A phenylalanine projects from a helix of the target, among the leucines, isoleucines and methionines that give this site its oily character. The target is the nucleoid-associated protein CA12_28400 from Alienimonas, or possibly one domain of it.

Target sequence: MFGKLGGLGNMAALASNFGEIQKRIKEVHRKTGEMIVTGSAGEGAVEVDVTGHGEMVACRIAPALLSGPENVAQLQSLVIEASNDAGKKAKAAAKEMISREAEDLNVPGLGDMLAKVGM

The starting design was an 88-residue helical minibinder.

Starting sequence: SEEEEEEEVKAILIRIAINMIPEVMEEPNIEEEIKELPPEERKELLKFLFFVLEELEEFEEEEEDEEENEYQRRQIIKLINLLIKAQQ

Modelled complex:
């Protein structure tokens, strides 16, 4: 529960515009799936691209990390770090998009609540 | 599928509406705020609350806390009654 979500006017706005809000939020969800966000580790030695939904779609590794088996542990650590960085950034970008689009729906606080349920 | 996603968004929005009701009912001036709503908005809200009440029954099929569901149902009914009273 997000504290200050509530108020009769907010509920009336949700009620009066429910179908349009539902349709608009579905469109936003599709748009977040189309965005691409890049995470990195090792000062760019490993980069990972994810969608706004968190799906990994690309990984780039500096050739120096592939010079021999002694680098395997470092490579594994950097891939994990870059993947986590990408996921964090993708979640933040999707949250910002949801919040911005929700402002157009005339229900104050709706965007924060949608972002917290993982939209 | 698009239809499953659309239903998921609807369920989320209805859950949000259910969670808003206790805070609305705790407002000290709720009856005056209801009277300040334009009559058309009161009518739409009343219709919506009956819809939410019906959807709450579907959520009771889950293994969630039945006491919480009963509390939420009673709060929805209380708000419905306040809206009906204001129509007079």
């Amino acid at each position: 529960m997000f504290g200050k979500l509530g108020g009769l006017g907010n509920m009336a706005a949700l009620a009066s515009n429910f179908g349009e809000i539902q349709k608009r939020i579905k469109e936003v969800h599709r748009k977040t799936g189309e965005m691409i966000v890049t995470g990195s580790a090792g000062e760019g030695a490993v980069e990972v691209d994810v969608t706004g939904h968190g799906e990994m779609v690309a990984c780039r590794i500096a050739p120096a990390l592939l010079s021999g088996p002694e680098n395997v542990a470092q490579l594994q650590s950097l891939v994990i770090e870059a993947s986590n960085d990408a996921g964090k950034k993708a979640k933040a970008a999707a949250k910002e998009m949801i919040s911005r689009e929700a402002e157009d729906l005339n229900v104050p606080g709706l965007g924060d609540m949608l972002a917290k349920v993982g939209m | 599928s698009e239809e499953e996603e659309e239903e998921e968004v609807k369920a989320i929005l209805i859950r949000i509406a259910i969670n808003m009701i206790p805070e609305v009912m705790e407002e000290p001036n709720i009856e005056e705020e209801i009277k300040e709503l334009p009559p058309e908005e009161r009518k739409e809200l009343l219709k919506f609350l009956f819809f939410v009440l019906e959807e709450l029954e579907e959520f009771e099929e889950e293994e969630e806390d039945e006491e919480e569901n009963e509390y939420q149902r009673r709060q929805i009914i209380k708000l419905i009654n306040l809206l009906i009273k204001a129509q007079q």

All structures and binding outcomes here were computed, so each is a prediction, never a measurement.

That phenylalanine, target F18, initially met binder K10, L13 and I14 on helix 1 and F48 on helix 3. Each candidate was made from, and compared with, the best design so far, called the baseline. Mutations always refer to the binder.

V9I lengthened a helix 1 valine that rested on target Q22 and I25. Computed against the starting design, the change was positive for binding. The isoleucine kept those partners and also reached target K26 and M119, so its extra carbon probably filled spare room. V9I entered the baseline.

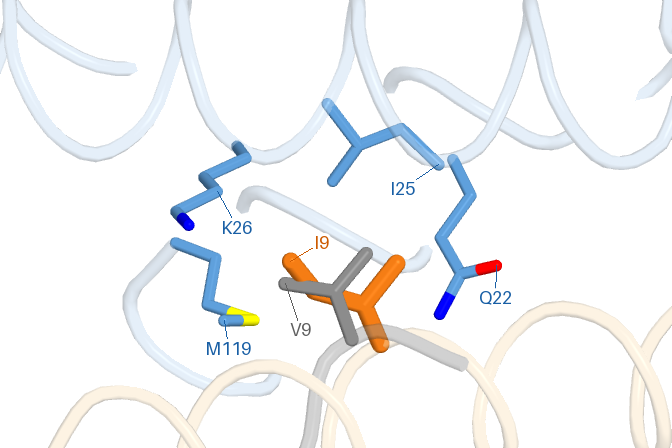
V9I with target Q22, I25, K26 and M119; close-ups show the old side chain gray, the new one orange and target residues blue. These views use one predicted model apiece and draw its polar contacts as dashes; only those that persist from model to model count as bonds in the text.

I21V shortened a helix 1 residue lying against target M11. My read of the prediction was no real difference in affinity. Valine still reached that methionine, suggesting the lost carbon was dispensable. The baseline stayed.

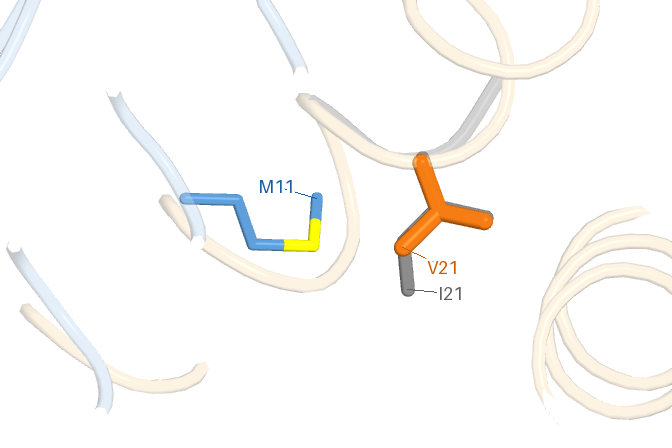
I21V beside target M11.

I9V+M20L restored the original valine and replaced a helix 1 methionine that touched target N10 and M11. The variant's predicted affinity came out behind the baseline, and it was dropped. L20 kept the methionine's partners and added target M113, while V9 lost target M119. Undoing V9I could explain the decline by itself, so the leucine's effect remained unknown.

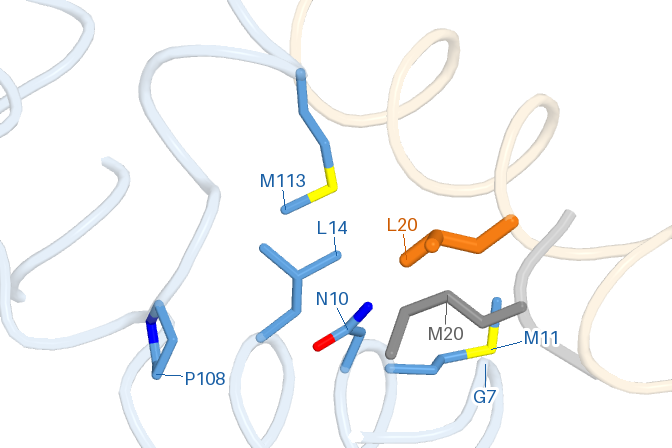
M20L with target N10, M11 and M113.

K10R exchanged the helix 1 lysine lying on target F18 for another long, positive residue. The computed effect on binding was flat, leaving the baseline unchanged. Arginine lay on the same ring, and either side chain could presumably cover it with its hydrocarbon stem.

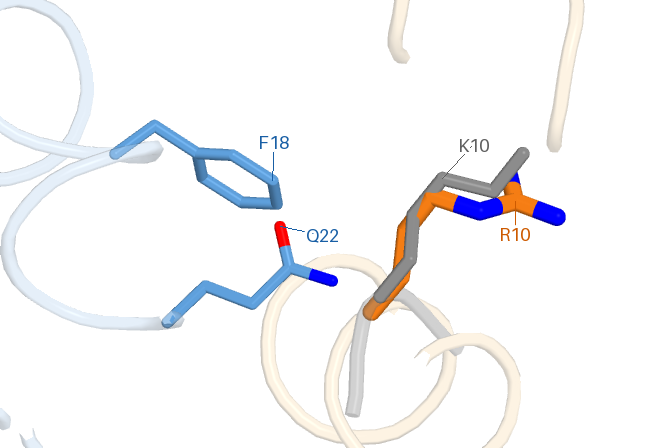
K10R near target F18 and Q22.

M20Q+I21V altered neighbors that both touched target M11, with binder M20 also meeting target N10. The model pointed to a large loss in affinity, and the pair was discarded. Q20 contacted target M11 and M113 but not N10, and binder K10 left target F18. Since I21V alone had been neutral, glutamine was the likelier cause: its polar amide probably suited these greasy methionines poorly.

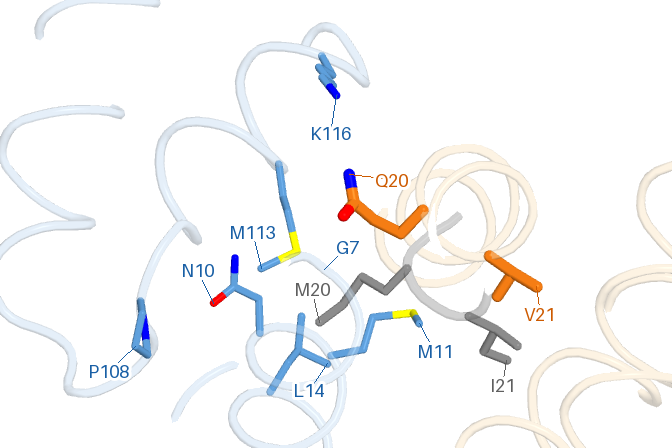
M20Q+I21V with target N10, M11, L14 and M113.

E27D shortened a loop glutamate that hydrogen-bonded to the backbone of target G7. Predicted affinity came out even, so the baseline held. Aspartate made no lasting contact with the target, which suggested the bond had been worth little, as is common where water competes for the same groups.

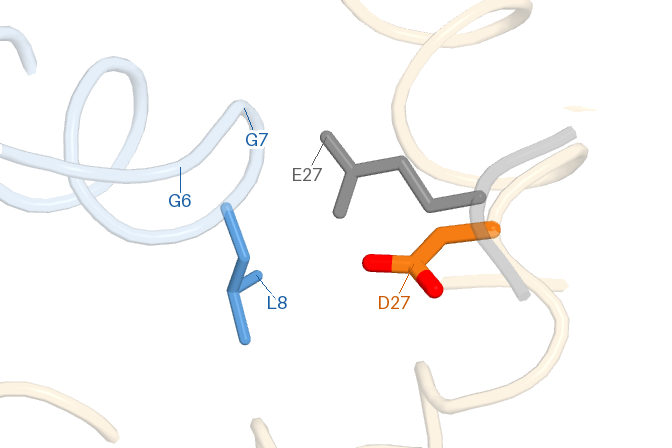
E27D near target G6, G7 and L8.

L13F+L45F put aromatic rings in place of two leucines: L13 on helix 1, nestled among target F18, I21, Q22 and I25, and L45 on helix 3, against target M11. The computed result was strongly negative for binding, and neither was kept. The complex could not be modeled with confidence, leaving no contacts to interpret. Crowding by either ring was plausible but unproven.

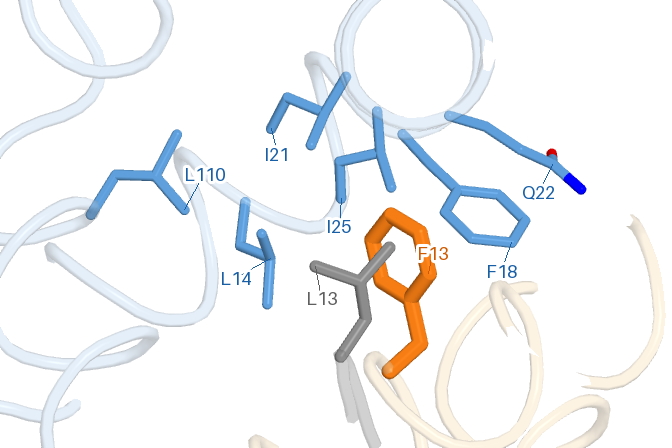
L13F with target F18, I21, Q22 and I25.

I9F enlarged the isoleucine that touched target Q22, I25, K26 and M119. Here I read the prediction as essentially unchanged affinity. The ring gained target H29 and gave up Q22, apparently an even trade. Isoleucine remained in the baseline.

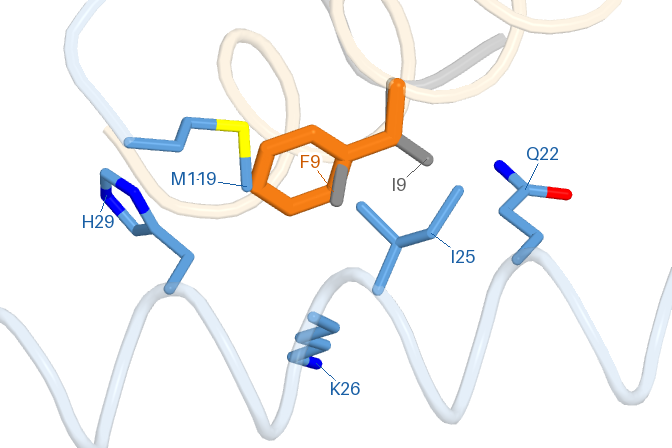
I9F with target Q22, I25, K26, H29 and M119.

E33A trimmed a helix 2 glutamate that only grazed target L8. In predicted affinity the variant tied the baseline and was not adopted. Alanine just brushed target L5 and L8, so neither it nor glutamate seemed to contribute much.

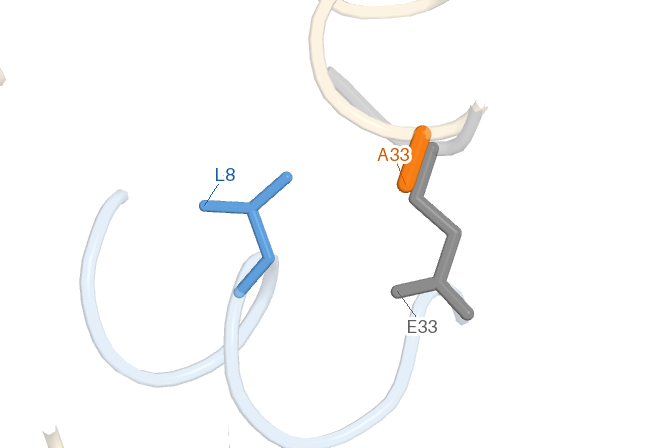
E33A beside target L8.

I21W placed the largest side chain where isoleucine met target M11. The computed effect was negative for binding, so it was set aside. Tryptophan found no additional partner, while binder E6 lost its backbone hydrogen bond to target Q22 and binder K10 lost target F18. A position that accepted isoleucine or valine may have been too tight for the ring, shifting helix 1.

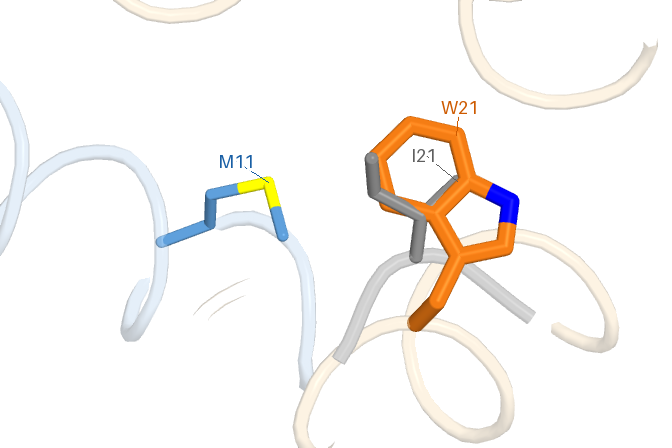
I21W beside target M11, with the old binder laid onto the new pose.

I16Y+E33L changed a helix 1 isoleucine touching target L110 and M113, along with the glutamate at the edge of target L8. The model indicated a probable gain in affinity, and both mutations joined the baseline. Y16 kept the old partners, extended to target L14, V107 and P108, and hydrogen-bonded to the P108 backbone. L33 settled against target L5. Tyrosine can cover a nonpolar surface while offering a hydroxyl to an exposed loop backbone, but the new leucine pairing could equally have helped.

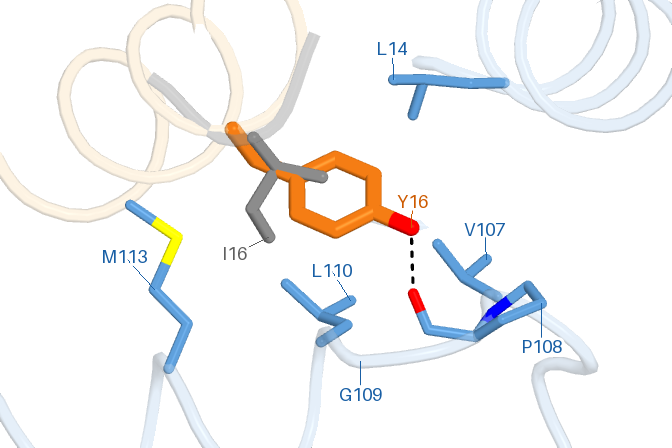
I16Y with target L14, V107, P108, L110 and M113.

E5L+I12V altered two helix 1 residues: a glutamate against target H29 and an isoleucine against target M113, L114, V117 and M119. Predicted affinity came out far ahead, making this the new baseline. Binder L5 touched target H29 and M119, while V12 kept its predecessor's partners except M119. The leucine thus took over the methionine contact, perhaps with the smaller valine making room. Neither mutation was tried alone, so the credit belonged to the pair.

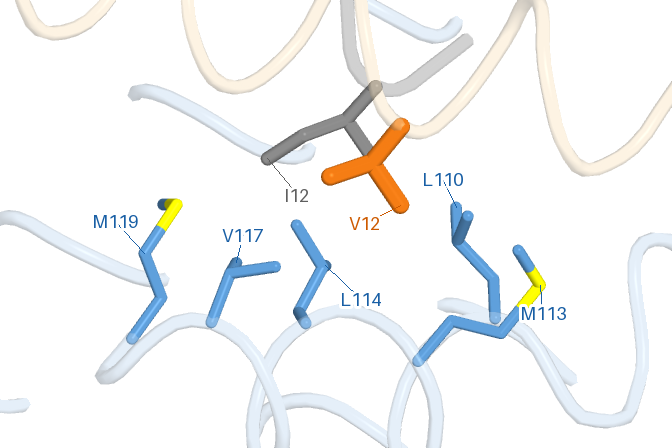
I12V with target M113, L114, V117 and M119.

E8R+E41N replaced two peripheral glutamates, E8 on helix 1 skimming target M119 and E41 on helix 3 skimming target A12. Computed binding was level with the baseline, which stood. R8 lay on target M119 and hydrogen-bonded to the backbone of target V117, and N41 met target F2. However, binder L5 lost target M119 and binder V12 lost target V117, so gains and losses may have canceled.

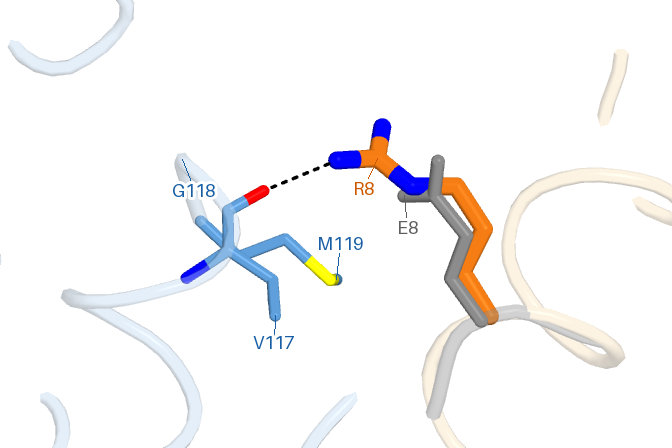
E8R with target V117, G118 and M119.

L13G+V24L removed the side chain contacting target F18, I21, Q22 and L110, and enlarged a helix 1 valine resting on target G7 and L8. I read the prediction as a steep drop in affinity, and the candidate was dropped. L24 added target M11, but G13 held no stable contact. Glycine probably left a cavity and loosened the helix, although a penalty from L24 could not be excluded.

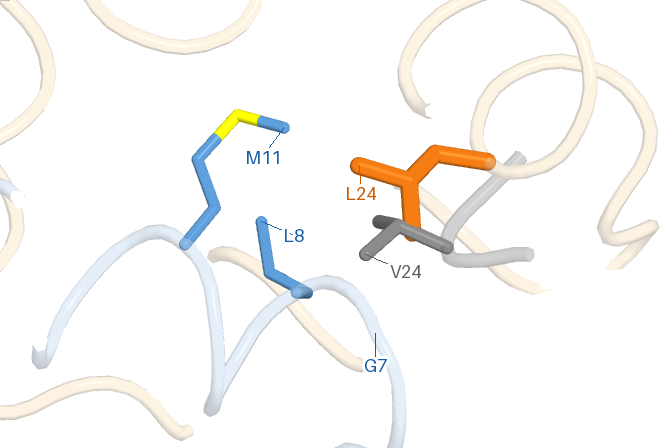
V24L with target G7, L8 and M11.

L13P+F51L changed that same central leucine and a helix 3 phenylalanine touching target F18. Modeled affinity fell far behind, and the baseline was retained. L51 still met the target ring. P13 touched target L14 and F18 but lost I21, Q22 and L110. Proline lacks the backbone NH that a helix needs, so distortion was a reasonable suspicion, though F51L may have shared the blame.

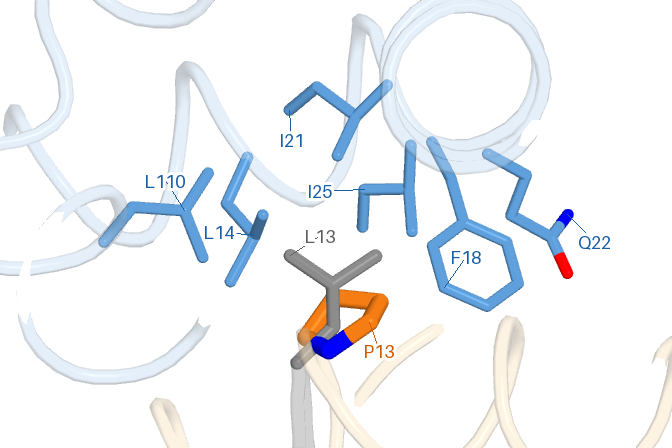
L13P with target L14, F18, I21, Q22 and L110.

V12I+Y16V restored isoleucine beside target M113, L114 and V117, and shrank the tyrosine that spanned target V107, P108, L110 and M113. Computed against the baseline, the pair was negative for binding and was not kept. V16 retained only target L110 and M113, losing the loop and its hydrogen bond. I12 regained target M119 as binder L5 lost it. Either the missing tyrosine or the rearranged packing could have been responsible.

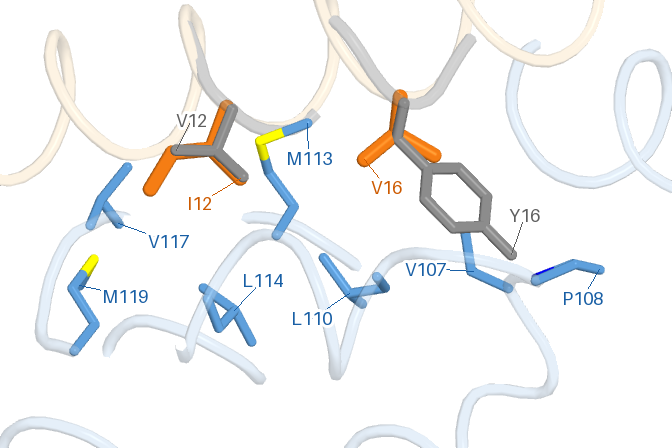
Y16V+V12I with target V107, P108, L110, M113, V117 and M119.

The best design overall was therefore E5L+V9I+I12V+I16Y+E33L, with a confidently modeled interface and far better predicted binding than the start.

Final sequence: SEEELEEEIKAVLIRYAINMIPEVMEEPNIEELIKELPPEERKELLKFLFFVLEELEEFEEEEEDEEENEYQRRQIIKLINLLIKAQQ

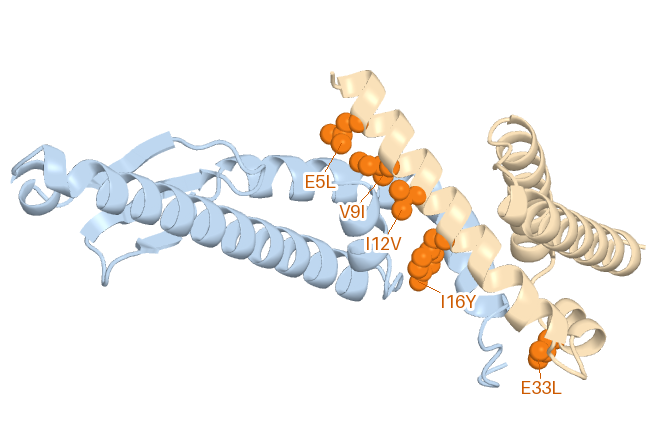
The final complex, with the target pale blue, the binder pale orange and side chains that differ from the start as orange spheres.

For this target, the predictions favored a mostly nonpolar face on binder helix 1. Leucine at 13 sat at its center against target F18, supported by binder F48 and F51. Position 9 preferred isoleucine or phenylalanine to valine. Leucine at 5 with valine at 12 suited the patch around target M119, and tyrosine at 16, introduced with leucine at 33, reached the target P108 loop. Near target M11, the models favored methionine at 20 and a modest branched residue at 21. Binder E2 and E6 formed salt bridges with target K26, though their value was untested.

The predictions argued against tryptophan at 21 and probably glutamine at 20. Glycine, proline and phenylalanine at 13 each accompanied a large predicted loss, always alongside a second mutation. Polar exchanges at 8, 10, 27 and 41 changed little, so the models favored attention to nonpolar fit over extra hydrogen bonds at the rim.